The starting design was a nanobody that set all three CDR loops against its target, a peptidyl-prolyl cis-trans isomerase. All structures and outcomes here were computed, so the verdicts reflect predictions and not measured affinities. Residues are numbered sequentially along each chain.

Target: MSNELEIIDLKVGEGKEAVKGALITTHYTGWLEDGTKFDSSIDRGNYFECVIGTGRVIKGWDQGIMGMKVGGKRKLIVPAHLAYGERKMGKIIPANSNLIFEIELFDVKTRD

Starting design: EVQLVESGGGLVQAGGSLRLSCVASGIDSGLYDAAWYRQPPGNERDWVATIILGGTYYADSVKGRFTVSRDNAKNTLYLQMNSLEPEDTATYYCWDITPDIWGQGTLVTVSS

Structure prediction before any mutation:
């Protein structure tokens, strides 16, 4: 596993670009490195909205979603230090876990 | 600066219910990655529940009895605790995982 964030465009979008401070609307699925799925907004049937680029989500998201365009899909391979590091997330994500995400971007709202 | 303030603790009889709140100040976006932990008297801090992005996860000891939720408009994390048992007696702490900040705690005492 690389010690740096790996960003793979699975589909390049044509819409509005995600920039620092934007409110983004996504679907995501997250896995542990061994292939265990720990979460998916698709499985719940609801979009996930967050403000990107402001340190409120893990660094791998802030860095990996930046510049993504609406209609796009990215795979992020996130080393632990850009995820939750040494912190255990209950029984869901062990300490020092590298994470894999697939993220689709559906909307970007910025201040005009 | 981000600050977390828990409230809603108190004395309740076994079988009763309480709703804990954790209000975040100093942020202008939601609590996307957050958790509840508890410290029983004379014991170590134990994991209770986690909300990561849109997913919720529970310790086996509270599953089916406790529900974690959040209201991003109010920057508030909740813990609904039902069917309380004396072993649920503890100081309950809210954790804002990113950027790794803890609240001061709220005491819950469950009497037999």
């Amino acid at each position: 596993m690389s010690n740096e964030l790996e960003i793979i465009d699975l589909k390049v979008g044509e819409g509005k670009e995600a920039v620092k401070g934007a409110l983004i609307t996504t679907h995501y699925t997250g896995w542990l490195e061994d292939g265990t799925k720990f979460d998916s907004s698709i499985d719940r049937g609801n979009y996930f909205e967050c403000v990107i680029g402001t340190g409120r989500v893990i660094k791998g998201w802030d860095q990996g979603i930046m510049g993504m365009k609406v209609g796009g899909k990215r795979k992020l391979i996130v080393p632990a230090h850009l995820a939750y590091g040494e912190r255990k997330m209950g029984k869901i994500i062990p300490a020092n876990s590298n994470l894999i995400f697939e993220i689709e971007l559906f909307d970007v709202k910025t201040r005009d | 600066e981000v600050q977390l303030v828990e409230s809603g603790g108190g004395l309740v009889q076994a079988g009763g219910s309480l709703r804990l709140s954790c209000v975040a100040s100093g942020i202008d976006s939601g609590l996307y990655d957050a958790a509840w932990y508890r410290q029983p008297p004379g014991n170590e801090r134990d994991w209770v529940a986690t909300i990561i992005l849109g997913g919720t996860y529970y310790a086996d000891s509270v599953k089916g009895r406790f529900t974690v939720s959040r209201d991003n408009a109010k920057n508030t994390l909740y813990l609904q605790m039902n069917s309380l048992e004396p072993e649920d007696t503890a100081t309950y702490y809210c954790w804002d995982i990113t950027p790794d900040i803890w609240g001061q705690g709220t005491l819950v005492t469950v009497s037999s």

In CDR1, Tyr32 lay against the target's Phe48, Cys50, Arg56 and Val57. In CDR2, Leu53 met the target's aromatic Tyr28, Phe48 and Trp61. CDR3 covered the target's Tyr84, Arg87 and Met89 and reached its Arg56, while framework Trp47 rested on the target loop from Gly90 to Ile92.

With G54Y in CDR2, the first candidate's affinity was predicted to decrease. The tyrosine kept glycine's backbone hydrogen bonds to the target's Tyr28 and Arg44 and added packing from Ser41 to Phe48. However, binder Gly30 and Tyr57 lost hydrogen bonds to target Arg56 and Asp39, respectively, suggesting that the ring was accommodated at a cost elsewhere.

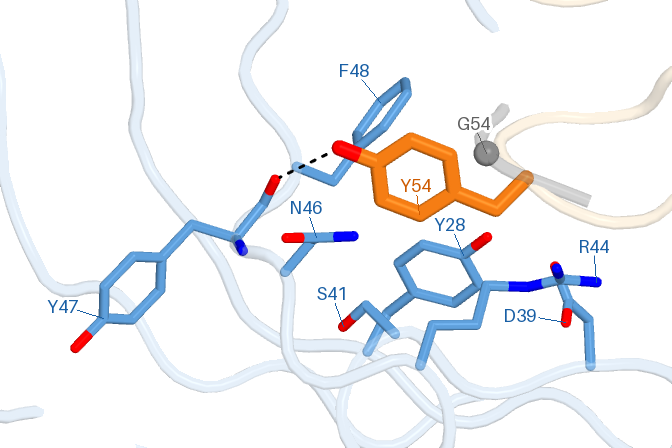
G54Y near target Tyr28, Arg44 and Phe48, with the old side chain gray, the new one orange and target residues blue. Only one of the repeated predictions is pictured each time, with dashes for its possible hydrogen bonds; the text follows the consensus of the predictions, so the two can differ.

Versus the starting design, I52L in CDR2 was predicted to bind better. Isoleucine had packed on the target's Met89, and leucine reached Tyr84 as well. Moving the branch outward probably suited this hydrophobic patch, although binder Tyr57 lost its bond to target Asp39. This became the working design.

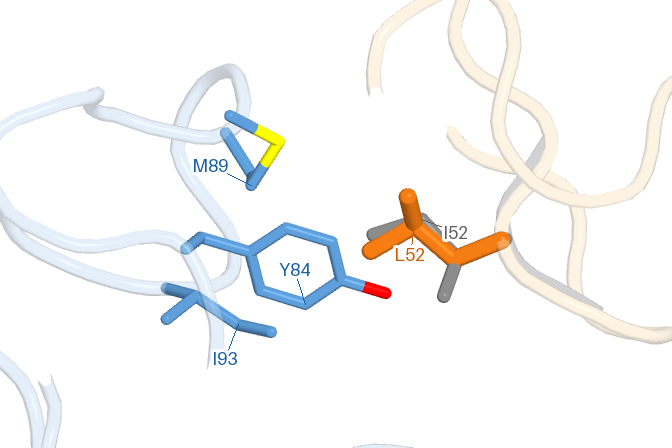
I52L beside target Tyr84, Met89 and Ile93.

L31S in CDR1 rendered the binder far less potent in the prediction. Leucine had only grazed the target's Arg56, whereas serine hydrogen-bonded to its backbone. Yet binder Ile27 and Ser29 came away from target Arg56 and Val51, so the new bond may have required an unfavorable shift of the loop.

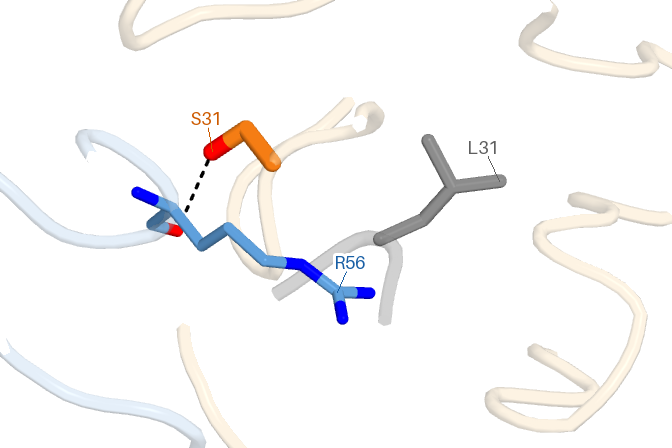
L31S beside target Arg56.

Upon G55A in CDR2 and I97V in CDR3, the modelled complex formed about as readily. Alanine turned a glancing approach into packing on the target's Asp39. Valine preserved isoleucine's packing on target Tyr84 and Met89 and its backbone bond to Arg87. Neither mutation was kept.

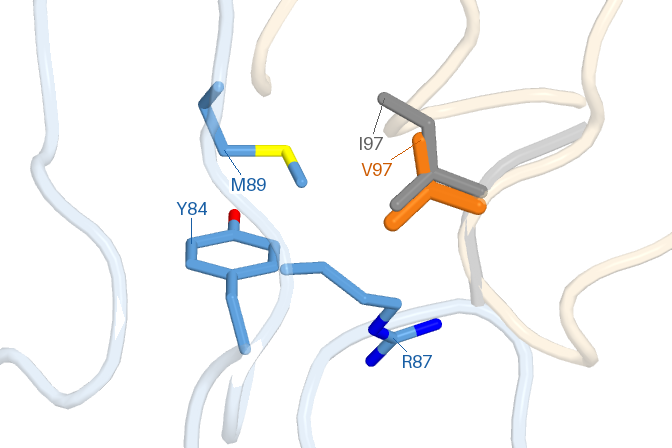
I97V among target Tyr84, Arg87 and Met89.

With Y32E and G55S together, affinity was expected to fall sharply. The model could not place the binder reliably, leaving no new contacts to read. Putting a charge where Tyr32 had covered the target's Phe48, Cys50 and Val57 was a plausible cause, but the serine's share was unknown.

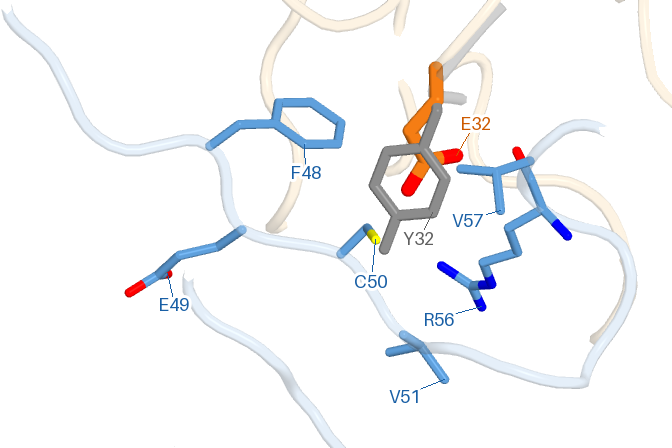
Y32E with target Phe48, Cys50, Arg56 and Val57.

Compared with the working design, G30N in CDR1 was predicted to bind far worse. Glycine's backbone bond to the target's Arg56 gave way to a faint contact. Binder Ile27 and Ser29 lost their packing, and Tyr32 left target Phe48. In this background, asparagine apparently unsettled the surrounding loop.

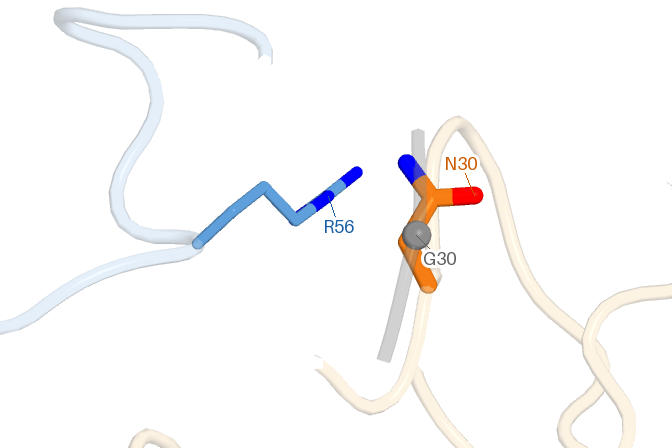
G30N beside target Arg56.

Y32A with G54Y made the binder much less potent by prediction, and no dependable pose emerged. G54Y alone had done less harm and still docked. That pointed to the additional loss of the binder's Tyr32 ring, whose broad contact a methyl group could hardly replace.

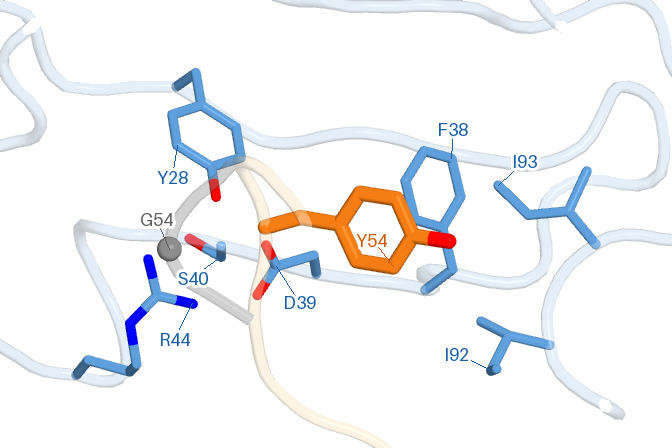
G54Y laid onto the earlier design's pose, near target Tyr28, Phe38, Asp39 and Arg44.

After L31I in CDR1 and D96W in CDR3, the complex was predicted to form less readily. Tryptophan packed on the target's Arg56 in place of aspartate's salt bridge, and Ile31 made no lasting contact. Binder Gly30 also lost its bond to that arginine. Weaker polar pairing might explain the decline, though the mutations were not separated.

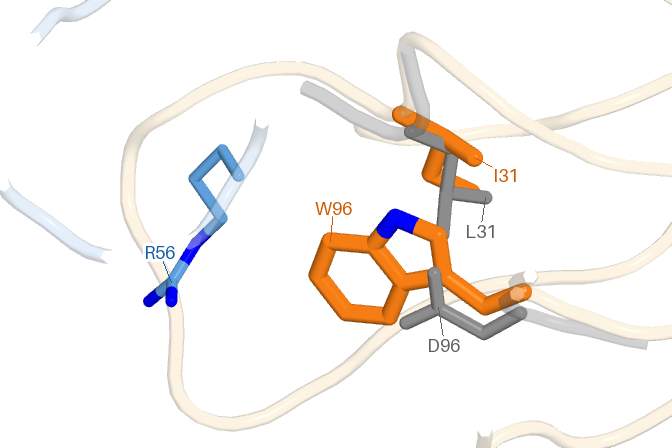
D96W and L31I around target Arg56.

In the case of S29W in CDR1, computed affinity dropped steeply. Tryptophan packed on the target's Val51 just as serine had, while binder Thr98 lost target Arg56 and Val57, and Trp47 lost target Lys91. The bulky ring may have shifted the binder without finding a new partner.

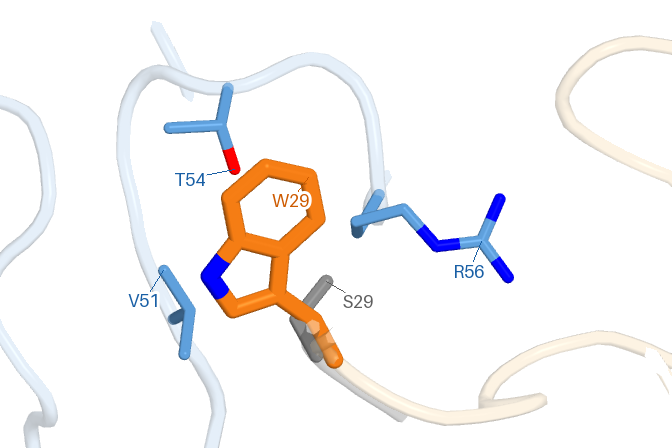
S29W near target Val51, Thr54 and Arg56.

Against the working design, I97V alone was predicted to bind about equally well. Valine again kept the contacts with the target's Tyr84, Arg87 and Met89, although binder Asp60 lost its salt bridge to target Lys91. Isoleucine's extra carbon seemed to matter little, and the working design stayed unchanged.

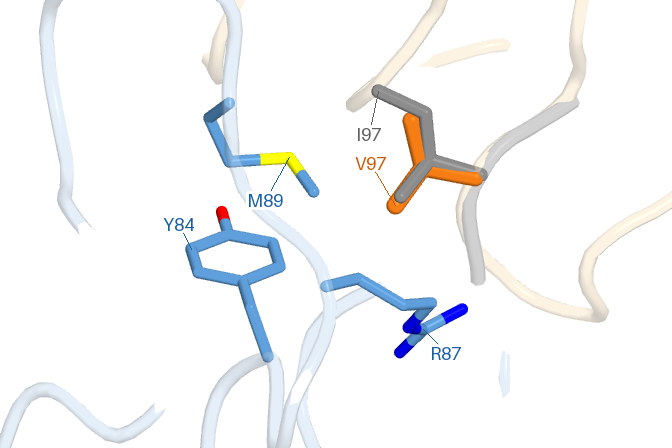
I97V beside target Tyr84, Arg87 and Met89.

Y32W with D100Y in CDR3 left the binder far less potent in the model, with no trustworthy placement. Binder Asp100 had only brushed the target's Arg87, whereas Tyr32 had packed extensively and hydrogen-bonded to the backbone of target Val51. Tryptophan may have fitted that site poorly, but D100Y could also have contributed.

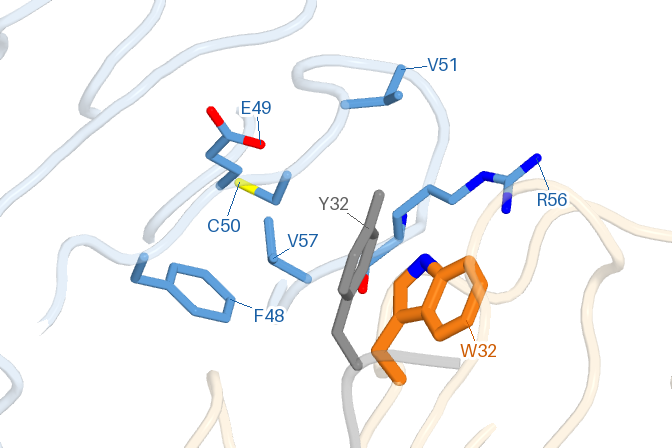
Y32W with target Phe48, Cys50, Val51 and Arg56.

Upon G30N and T98I, the predicted complex formed more readily. In CDR3, threonine had touched the target's Arg56 and Val57, and isoleucine now packed on Val57 and Ile58. Asn30 again barely reached target Arg56. Since G30N alone had been harmful, the better hydrophobic match at 98 probably drove the gain. It came despite binder Asp60 and Asp96 losing their salt bridges and Leu52 leaving target Tyr84. Both mutations entered the working design.

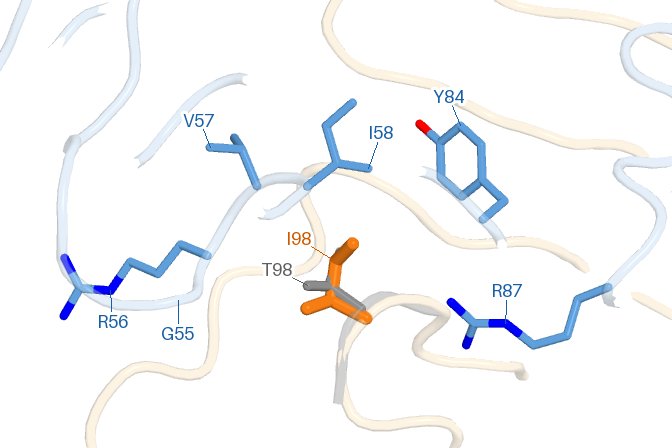
T98I near target Arg56, Val57 and Ile58.

With N30S and L31S, affinity was predicted to increase. Ser30 restored the backbone bond to the target's Arg56, Ser31 packed on that arginine where leucine had made no steady contact, and binder Tyr32 gained a backbone-to-backbone bond with it. L31S had been damaging earlier, so its effect appeared to depend on the residues at 30 and 98. Both serines were carried forward.

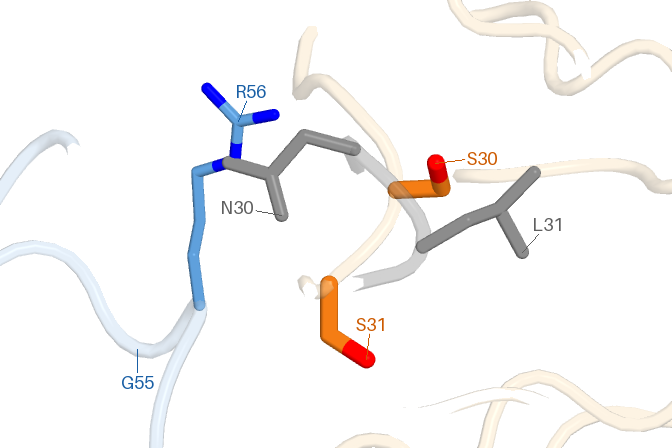
N30S and L31S beside target Gly55 and Arg56.

Relative to this new working design, L52D with I98L was expected to bind far worse, and the pose became uncertain. Aspartate put a charge where leucine had met the target's Met89, while Leu98 reshaped the side chain that had fitted target Val57 and Ile58. The charge seemed the likelier problem, but neither mutation was tested alone.

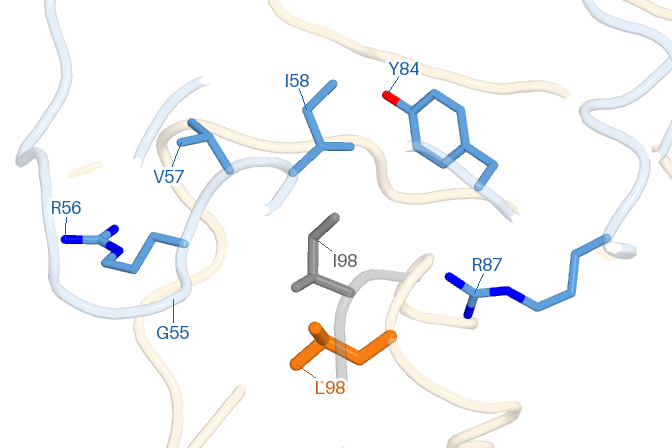
I98L laid onto the earlier design's pose, near target Arg56, Val57 and Ile58.

S29D with Y32S lowered the binder's predicted potency. Asp29 kept serine's packing on the target's Arg56 and added a backbone bond, although binder Ser30 lost its own. Ser32 still bonded to target Arg56 and touched Val57, but gave up Phe48, Cys50 and Val51. Polar contacts apparently held the pose without making up for the ring.

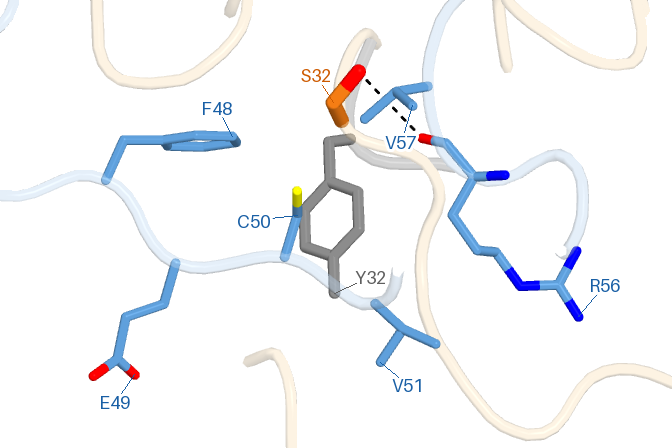
Y32S with target Phe48, Cys50, Val51, Arg56 and Val57.

Following S31N and I97L, the modelled complex formed much less readily. Asn31 only skimmed the target's Gly55 and Arg56, where serine had packed on the arginine. Leu97 kept target Tyr84 but lost Met89 and the backbone bond to Arg87. Binder Ser30, Leu52 and Ile98 each lost a contact too. Since valine had been tolerated at 97, branching near the backbone may matter there, though S31N could share the blame.

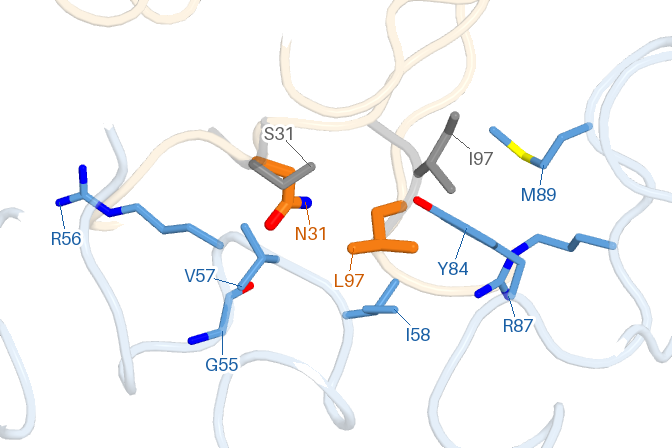
I97L and S31N near target Arg56, Tyr84, Arg87 and Met89.

The best design overall carried G30S, L31S, I52L and T98I, and was predicted to bind far better than the start, with a confidently modelled interface.

Final design: EVQLVESGGGLVQAGGSLRLSCVASGIDSSSYDAAWYRQPPGNERDWVATILLGGTYYADSVKGRFTVSRDNAKNTLYLQMNSLEPEDTATYYCWDIIPDIWGQGTLVTVSS

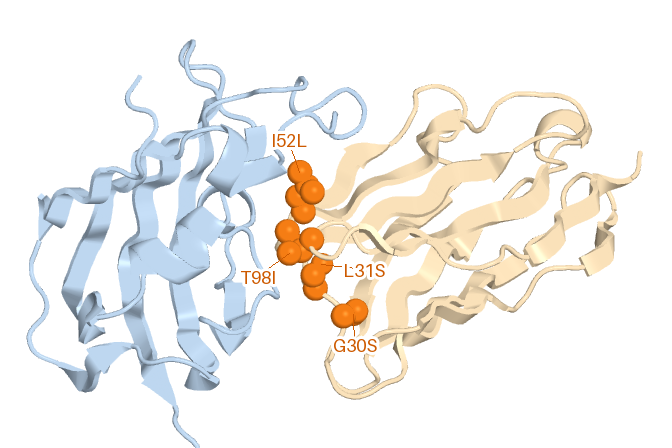
The final complex, with the target pale blue, the binder pale orange and side chains that differ from the start as orange spheres.

For this target, the predictions favored well-fitted hydrophobic side chains on the binder: Tyr32 over the target's Phe48, Cys50 and Val57, Leu52 on its Met89, isoleucine or valine at 97 against its Tyr84 and Met89, and Ile98 on its Val57 and Ile58. Binder Trp47, Leu53, Tyr57 and Trp95 also lined the interface but were never varied. With Ile98 present, serines at binder positions 30 and 31 suited the target's Arg56, which CDR1 held through packing and hydrogen bonds. The salt bridge from binder Asp96 appeared dispensable.

The predictions disfavored large rings at binder positions 29 and 54, and every candidate that replaced Tyr32 or put a charge at 52, though those changes always came paired with another. Added contacts often failed to help when existing ones were lost elsewhere, particularly around the target's Arg56.